User: The target is a zinc-ribbon domain-containing protein from Oscillospiraceae.

Target sequence: MAMNNCPRCGKQIPDAVQACPGCGYVLEEYKVTVQGRHSSAATAVAALREVCGYTPDRAAQVLNAMPEVVYTTAALEEAVHMAQLLSDAGFDVALYGKEGQVCFQRDLKD

Starting minibinder: GIHTYLFRTKVPKSLLAELEKMRRFLFGYMEAAIKKGKPLKLEIREKVKKSKIEMDAQINLTEKEAEDLLSTLRKIFPDLKIELEKQ

Structure prediction before any mutation:
């Protein structure tokens, strides 16, 4: 049985499970993260509110806790689109696959 | 045998739409292979510069598959200068 580490909590888990039994991380979905910002804090908060539908408090929390998962989906095309929107809004982004590996990463230069 | 191959392109911002089409094609290529039971792994890394975007796409393929994919990419995206390197 192949084993992987949970991307969220690090617990060793079987490759085929749908969710981490330790922390509940859903392994059957793509995850989009913001890794850093290249805009002002105010601009970044507005972007998270518009793109992700966050309240101002949640957006600020995310900016203070990067890297942070901001979007999950079973559809790869939706994940890639969201990552592109966040990149266009001034974030470094990474898209994690169903096995926890990076499938797409876009880094901005200041 | 199967090795990691790097497909690299550096495009001016005037060719962003073509780069986005190539990215979509590569993800479609990966999904089609997975549906056929092939454990294809694709990682795309892009770096955005002031006047251009650099894309590195790493894919686990046989040499024949990498050469065929390169030929296909060059045919579909003739304006992109695509380099192939075995890792």
């Amino acid at each position: 049985m192949a084993m992987n580490n949970c991307p969220r909590c690090g617990k060793q888990i079987p490759d085929a499970v749908q969710a981490c039994p330790g922390c509940g991380y859903v392994l059957e979905e793509y995850k989009v993260t913001v890794q850093g910002r290249h805009s002002s804090a105010a601009t970044a908060v507005a972007a998270l509110r518009e793109v992700c539908g966050y309240t101002p408090d949640r957006a600020a929390q995310v900016l203070n806790a990067m890297p942070e998962v901001v979007y999950t989906t079973a559809a790869l095309e939706e994940a890639v689109h969201m990552a592109q929107l966040l990149s266009d809004a001034g974030f470094d982004v990474a898209l994690y696959g169903k096995e926890g590996q990076v499938c797409f990463q876009r880094d901005l230069k200041d | 045998g199967i090795h990691t191959y790097l497909f690299r392109t550096k495009v001016p911002k005037s060719l962003l739409a073509e780069l986005e089409k190539m990215r979509r094609f590569l993800f479609g290529y990966m999904e089609a292979a997975i549906k056929k039971g092939k454990p294809l792994k694709l990682e795309i890394r892009e770096k955005v510069k002031k006047s251009k975007i650099e894309m590195d796409a790493q894919i686990n393929l046989t040499e024949k598959e990498a050469e065929d994919l390169l030929s296909t990419l060059r045919k579909i995206f003739p304006d992109l200068k695509i380099e192939l390197e075995k890792q």

Reply: All structures and binding effects here are computed predictions, not laboratory measurements.

User: I only have budget for variants that improve binding. Does G28S/K49E qualify?

Reply: It qualifies; predicted binding goes up, making this the incumbent. Binder position 28, in the first helix, has no stable target contact before or after, and loop position 49 only grazes target K109 either way. Binder K47 newly rests against K109. Glutamate may suit that positive neighbourhood better than lysine, but neither substitution is tested alone.

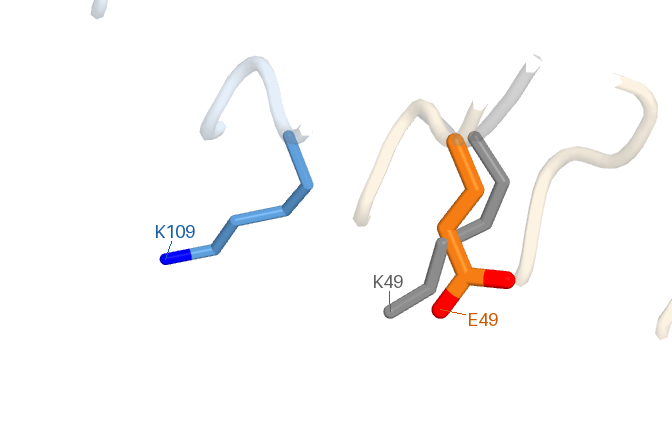
K49E beside target K109, with the old side chain gray, the new one orange and the target blue. Throughout, dashed lines are the polar contacts of just the one model drawn; the text counts only contacts that most of the models share.

User: Is E46K/K47W likely to strengthen binding?

Reply: No, it is predicted to weaken it greatly, and no reliable complex emerges. In the incumbent, binder E46 pairs its backbone with target Q105 and D107, lies against F104 and forms a salt bridge with R106. Lysine there would plausibly repel R106, though replacing binder K47, which touches target K109, may also hurt.

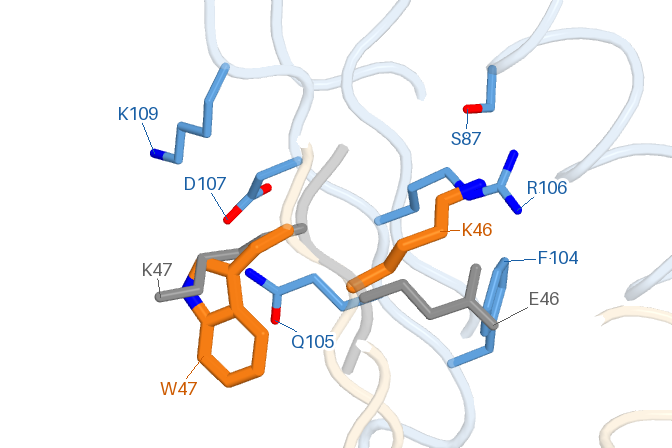
E46K/K47W overlaid on the incumbent's pose, near target F104, Q105, R106, D107 and K109.

User: After R23E/I44N, how well does this binder bind?

Reply: Far less well, by prediction, with no dependable placement. Binder R23 hydrogen-bonds to target Q84, and both it and binder I44 lean on target F104. I44 also pairs its backbone with target C103 and Q105. Polar asparagine probably covers the aromatic ring poorly, but either substitution could be responsible.

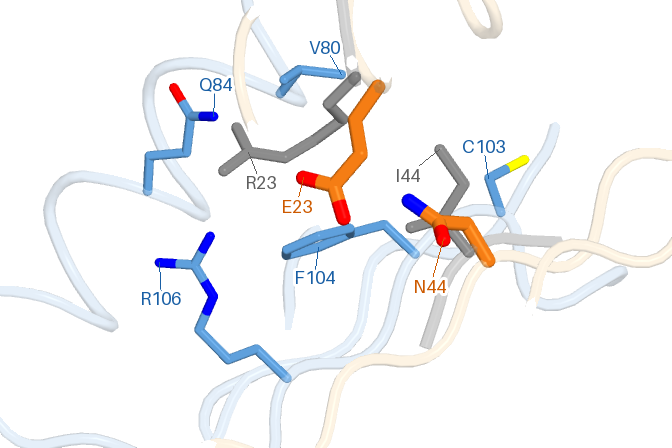
R23E/I44N with target V80, Q84, C103, F104 and R106.

User: Tell me whether E31D/I44L binds better or worse than the incumbent.

Reply: Much worse, as modelled. The shorter aspartate loses binder E31's contact with target L76. Binder L44 keeps the backbone pairing and the contact with target F104, yet nearby binder R45 and K47 stop packing against target Q105 and K109. Lost reach in the helix and altered shape in the strand may both matter.

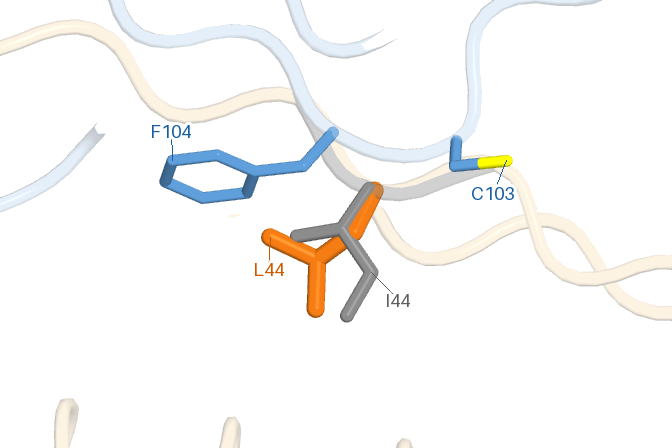
I44L with target C103 and F104.

User: Determine whether binding rises after E43A/K50Y.

Reply: No, predicted binding stays about flat, so the incumbent stays. Binder E43 rests on target V102, whereas alanine only brushes V102 and C103. Binder Y50 loses lysine's faint touch on target D110, and binder R45 and K47 lose their contacts with target Q105 and K109. These interactions therefore seem fairly dispensable.

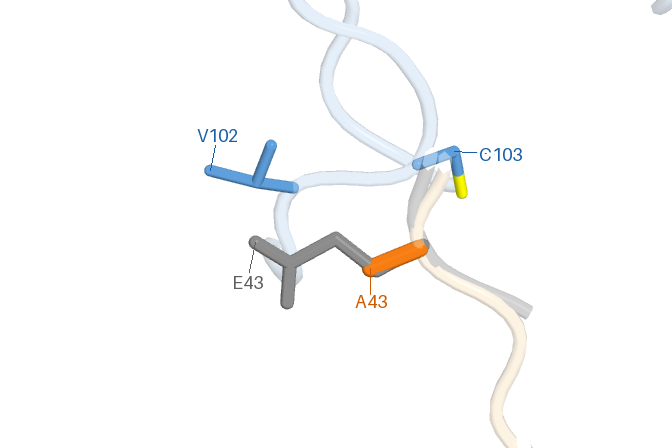
E43A with target V102 and C103.

User: Is binding diminished in the E31I/R45Y variant?

Reply: Yes, computed binding is diminished, and the binder shifts. Its position 31 moves from target L76 to E77, V80 and H81, while Y45 lies against target C103 and Q105 without arginine's hydrogen bond. New salt bridges reach target R106 and D88, but binder F27 leaves target L76 and C103, and binder R23 loses its bond to target Q84. The losses apparently outweigh the gains.

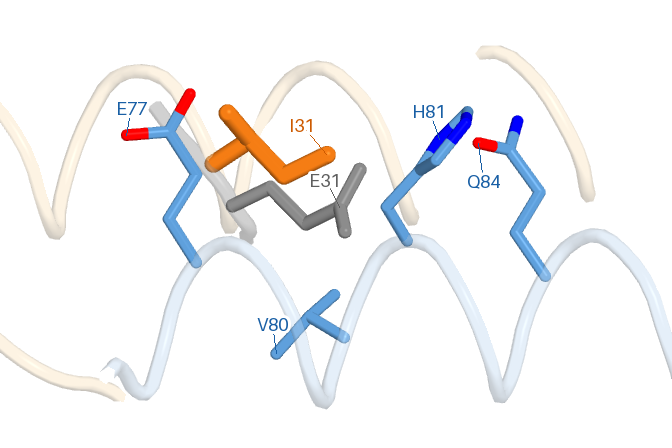
E31I with target E77, V80, H81 and Q84, the old binder overlaid on the new pose.

User: Does E31F/I44T earn a place in my budget?

Reply: It doesn't; predicted binding drops sharply, leaving no trustworthy pose. Binder E31 and I44 normally sit against target L76 and F104, respectively. Phenylalanine may be too bulky for the first site, or threonine too small and polar for the second.

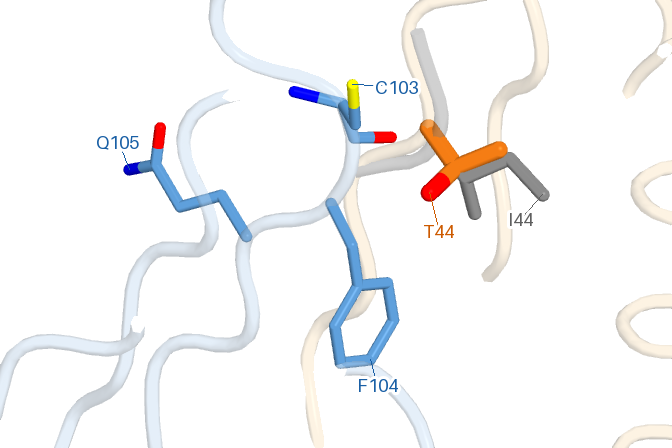
I44T overlaid on the incumbent's pose, with target C103, F104 and Q105.

User: Is E20V/E46Y likely to strengthen binding?

Reply: No, much weaker binding is expected, and the binder's placement becomes uncertain. Valine cannot reproduce the side-chain hydrogen bond from binder E20 to target Q84, and tyrosine lacks binder E46's charge for target R106. Either loss could contribute.

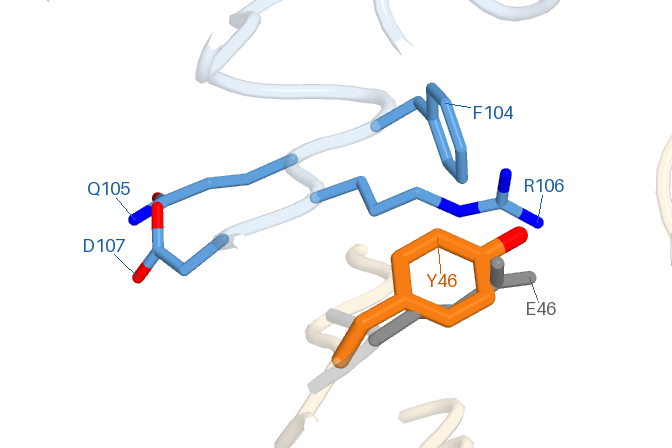
E46Y overlaid on the incumbent's pose, with target F104, Q105, R106 and D107.

User: How well does it bind after R23N/L42E?

Reply: Far less well in the prediction, which settles on no clear complex. Asparagine may fall short of binder R23's partners, target Q84 and F104. Binder L42 only skims target V102 and C103, so a charge there might instead disturb the binder's own fold.

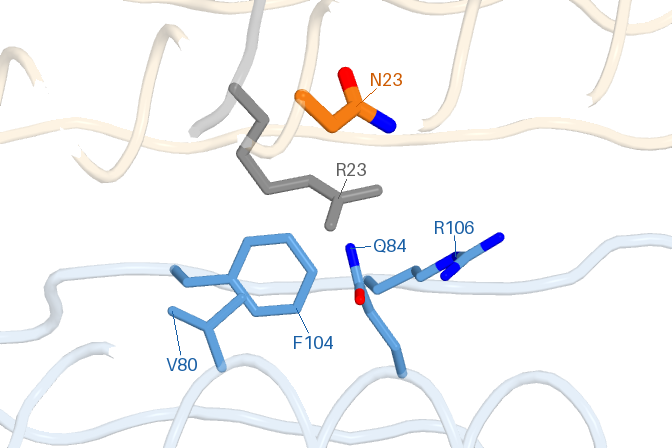
R23N with target V80, Q84, F104 and R106.

User: Does K41R/E46L leave binding better or worse?

Reply: Predicted binding is far worse, without a credible pose. Binder K41 has no lasting target contact, so suspicion falls on E46L. Leucine could offer target F104 a nonpolar surface, but cannot form the salt bridge with R106.

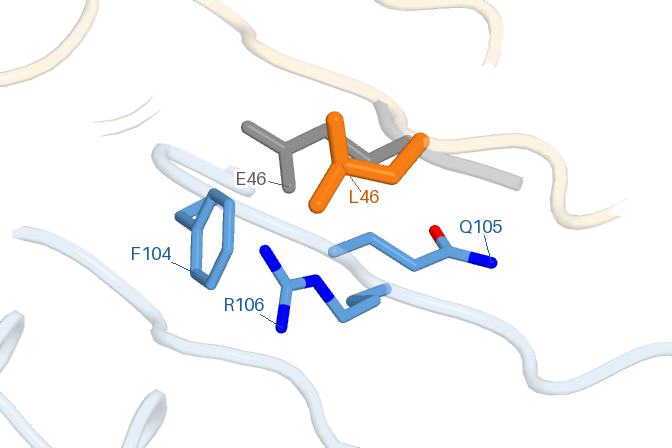
E46L overlaid on the incumbent's pose, with target F104, Q105 and R106.

User: Determine whether binding rises after K47F/E49S.

Reply: No, modelled binding falls. Binder position 47 trades target K109 for D107, and binder R45 loses its hydrogen bond to target Q105. Serine still grazes target K109 but lacks glutamate's complementary charge. Both substitutions may loosen this end of the strand.

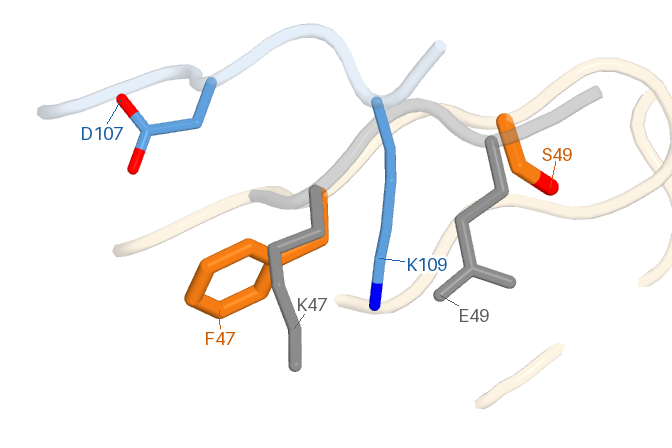
K47F/E49S with target D107 and K109.

User: Is binding diminished with T4V/E49S?

Reply: Yes, it is predicted to be diminished, although the contacts don't explain why. Binder position 4 still makes no stable target contact, and position 49 still brushes target K109. With both E49S variants losing ground, negative charge there may help.

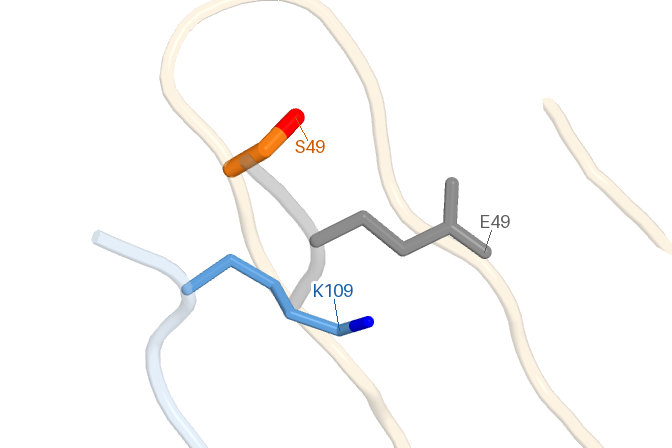
E49S with target K109.

User: Does M30E/E46R qualify for my budget?

Reply: It doesn't; computed binding goes far down, with no reliable arrangement. Binder M30 lightly touches target L76, an unpromising neighbour for a charge, and arginine at binder position 46 would face target R106. Every variant replacing E46 fares badly, suggesting its salt bridge matters, though each carries a second substitution.

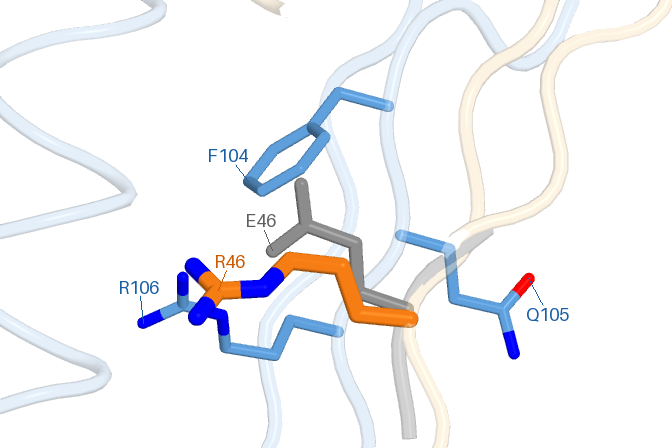
E46R overlaid on the incumbent's pose, with target F104, Q105 and R106.

User: Is E31I alone likely to strengthen binding?

Reply: No, it is expected to weaken it greatly. Isoleucine keeps target L76 and adds E77, and binder M30 settles against L76 too, while binder R45 stops packing against target Q105. These contacts hardly explain so large a drop; glutamate's length or polarity may matter. The milder loss with E31I/R45Y hints that R45Y partly compensates.

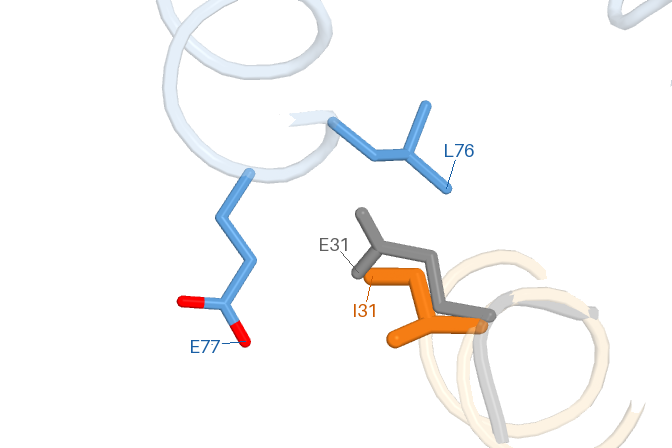
E31I with target L76 and E77, the old binder overlaid on the new pose.

User: After E43L/V48L, how well does it bind?

Reply: Less well, as predicted. Binder L43 touches target C103 as well as V102. Binder L48 keeps its backbone bonds to target D107 and K109 and its contact with L108, but loses valine's contact with R106. Binder E20 gains a salt bridge to target R106, while binder R45 stops packing on target Q105. Valine, which favors strands, may fit better, though its effect is not isolated.

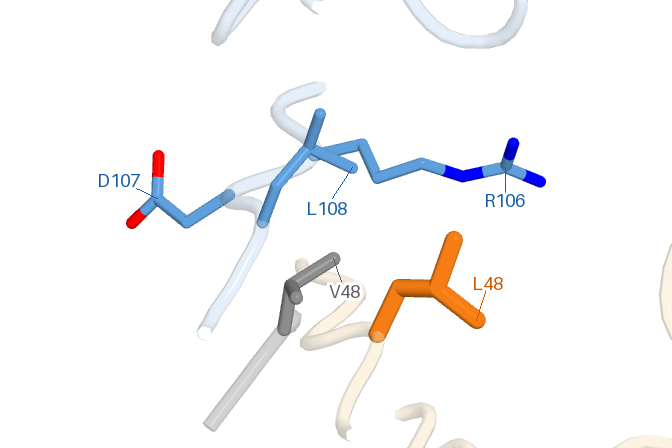
V48L with target R106, D107 and L108.

User: Tell me whether R23T/R24Q binds better or worse than the incumbent.

Reply: Better, by prediction, so both join G28S/K49E in the new incumbent. Binder T23 keeps target F104 and gives up the bond to Q84, but no longer puts a positive charge near R106. Where binder R24 has no stable contact, Q24 hydrogen-bonds to the backbone of target E77 and rests on V80. Binder E20 also gains a backbone hydrogen bond with target Q84 and a salt bridge with R106. Reduced repulsion and new helix contacts may both contribute.

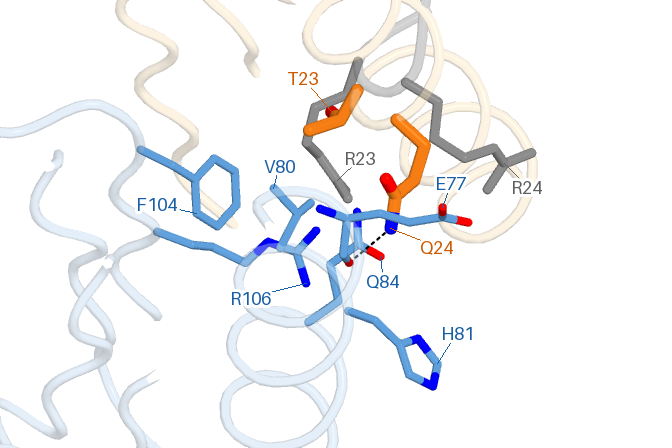
R23T/R24Q with target E77, V80, H81, Q84, F104 and R106.

User: Determine whether binding rises after E20N.

Reply: Yes, predicted binding rises, and E20N enters the incumbent. Asparagine keeps the backbone hydrogen bond and packing with target Q84, and replaces the salt bridge to target R106 with a hydrogen bond. It also removes a negative charge near target D88, probably an advantage at a site flanked by opposite charges.

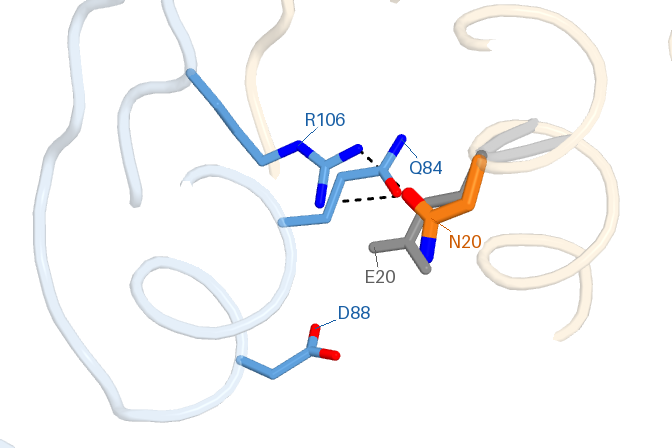
E20N with target Q84, D88 and R106.

User: Is binding diminished in the N20E/Q24R variant?

Reply: Yes, modelled binding is greatly diminished, so the incumbent stands. Binder E20 regains its salt bridge with target R106, but again sits near D88 and loses the backbone bond with Q84. Binder R24 bonds to target Q84 instead of engaging E77 and V80. This round supports neutral amides at both positions.

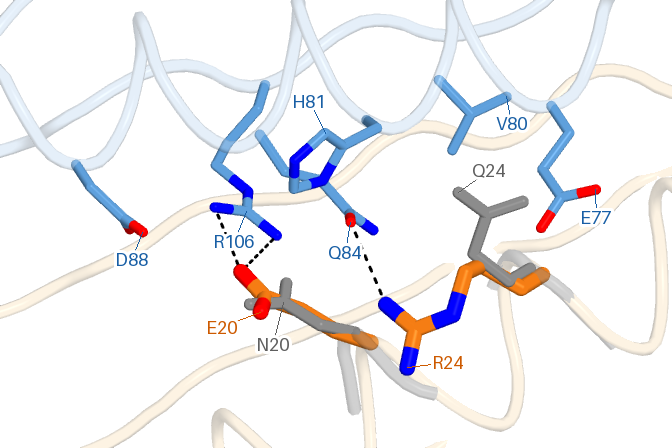
N20E/Q24R with target E77, V80, H81, Q84, D88 and R106.

User: Which design is best overall, and what does this target want?

Reply: The best carries E20N/R23T/R24Q/G28S/K49E. It is predicted to bind far better than the start, with a confidently modelled interface.

Its sequence: GIHTYLFRTKVPKSLLAELNKMTQFLFSYMEAAIKKGKPLKLEIREKVEKSKIEMDAQINLTEKEAEDLLSTLRKIFPDLKIELEKQ

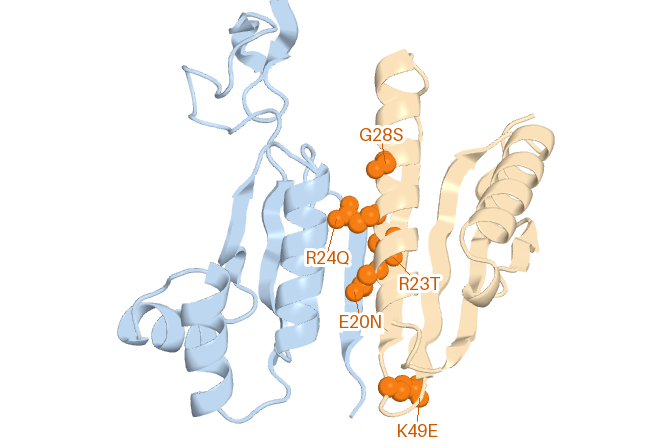
The final complex, with the target pale blue, the binder pale orange and substituted side chains as orange spheres.

The predictions favor a binder strand whose positions 44, 46 and 48 pair with the target backbone from C103 to K109. They prefer isoleucine at 44 against target F104, glutamate at 46 for target R106, valine at 48 against target R106 and L108, and possibly an acid at 49 near target K109.

On the binder helix, they favor neutral polar side chains: N20 for target Q84 and R106, T23 on target F104, and Q24 for target E77 and V80. Binder F27, never varied, covers target L76, V80, C103 and F104, and binder E31 is best kept beside L76.

The predictions discourage placing like charges near target D88 or R106, replacing binder I44 or E46, and putting isoleucine at binder position 31. Only E20N and E31I are tested singly, so the other preferences are less certain.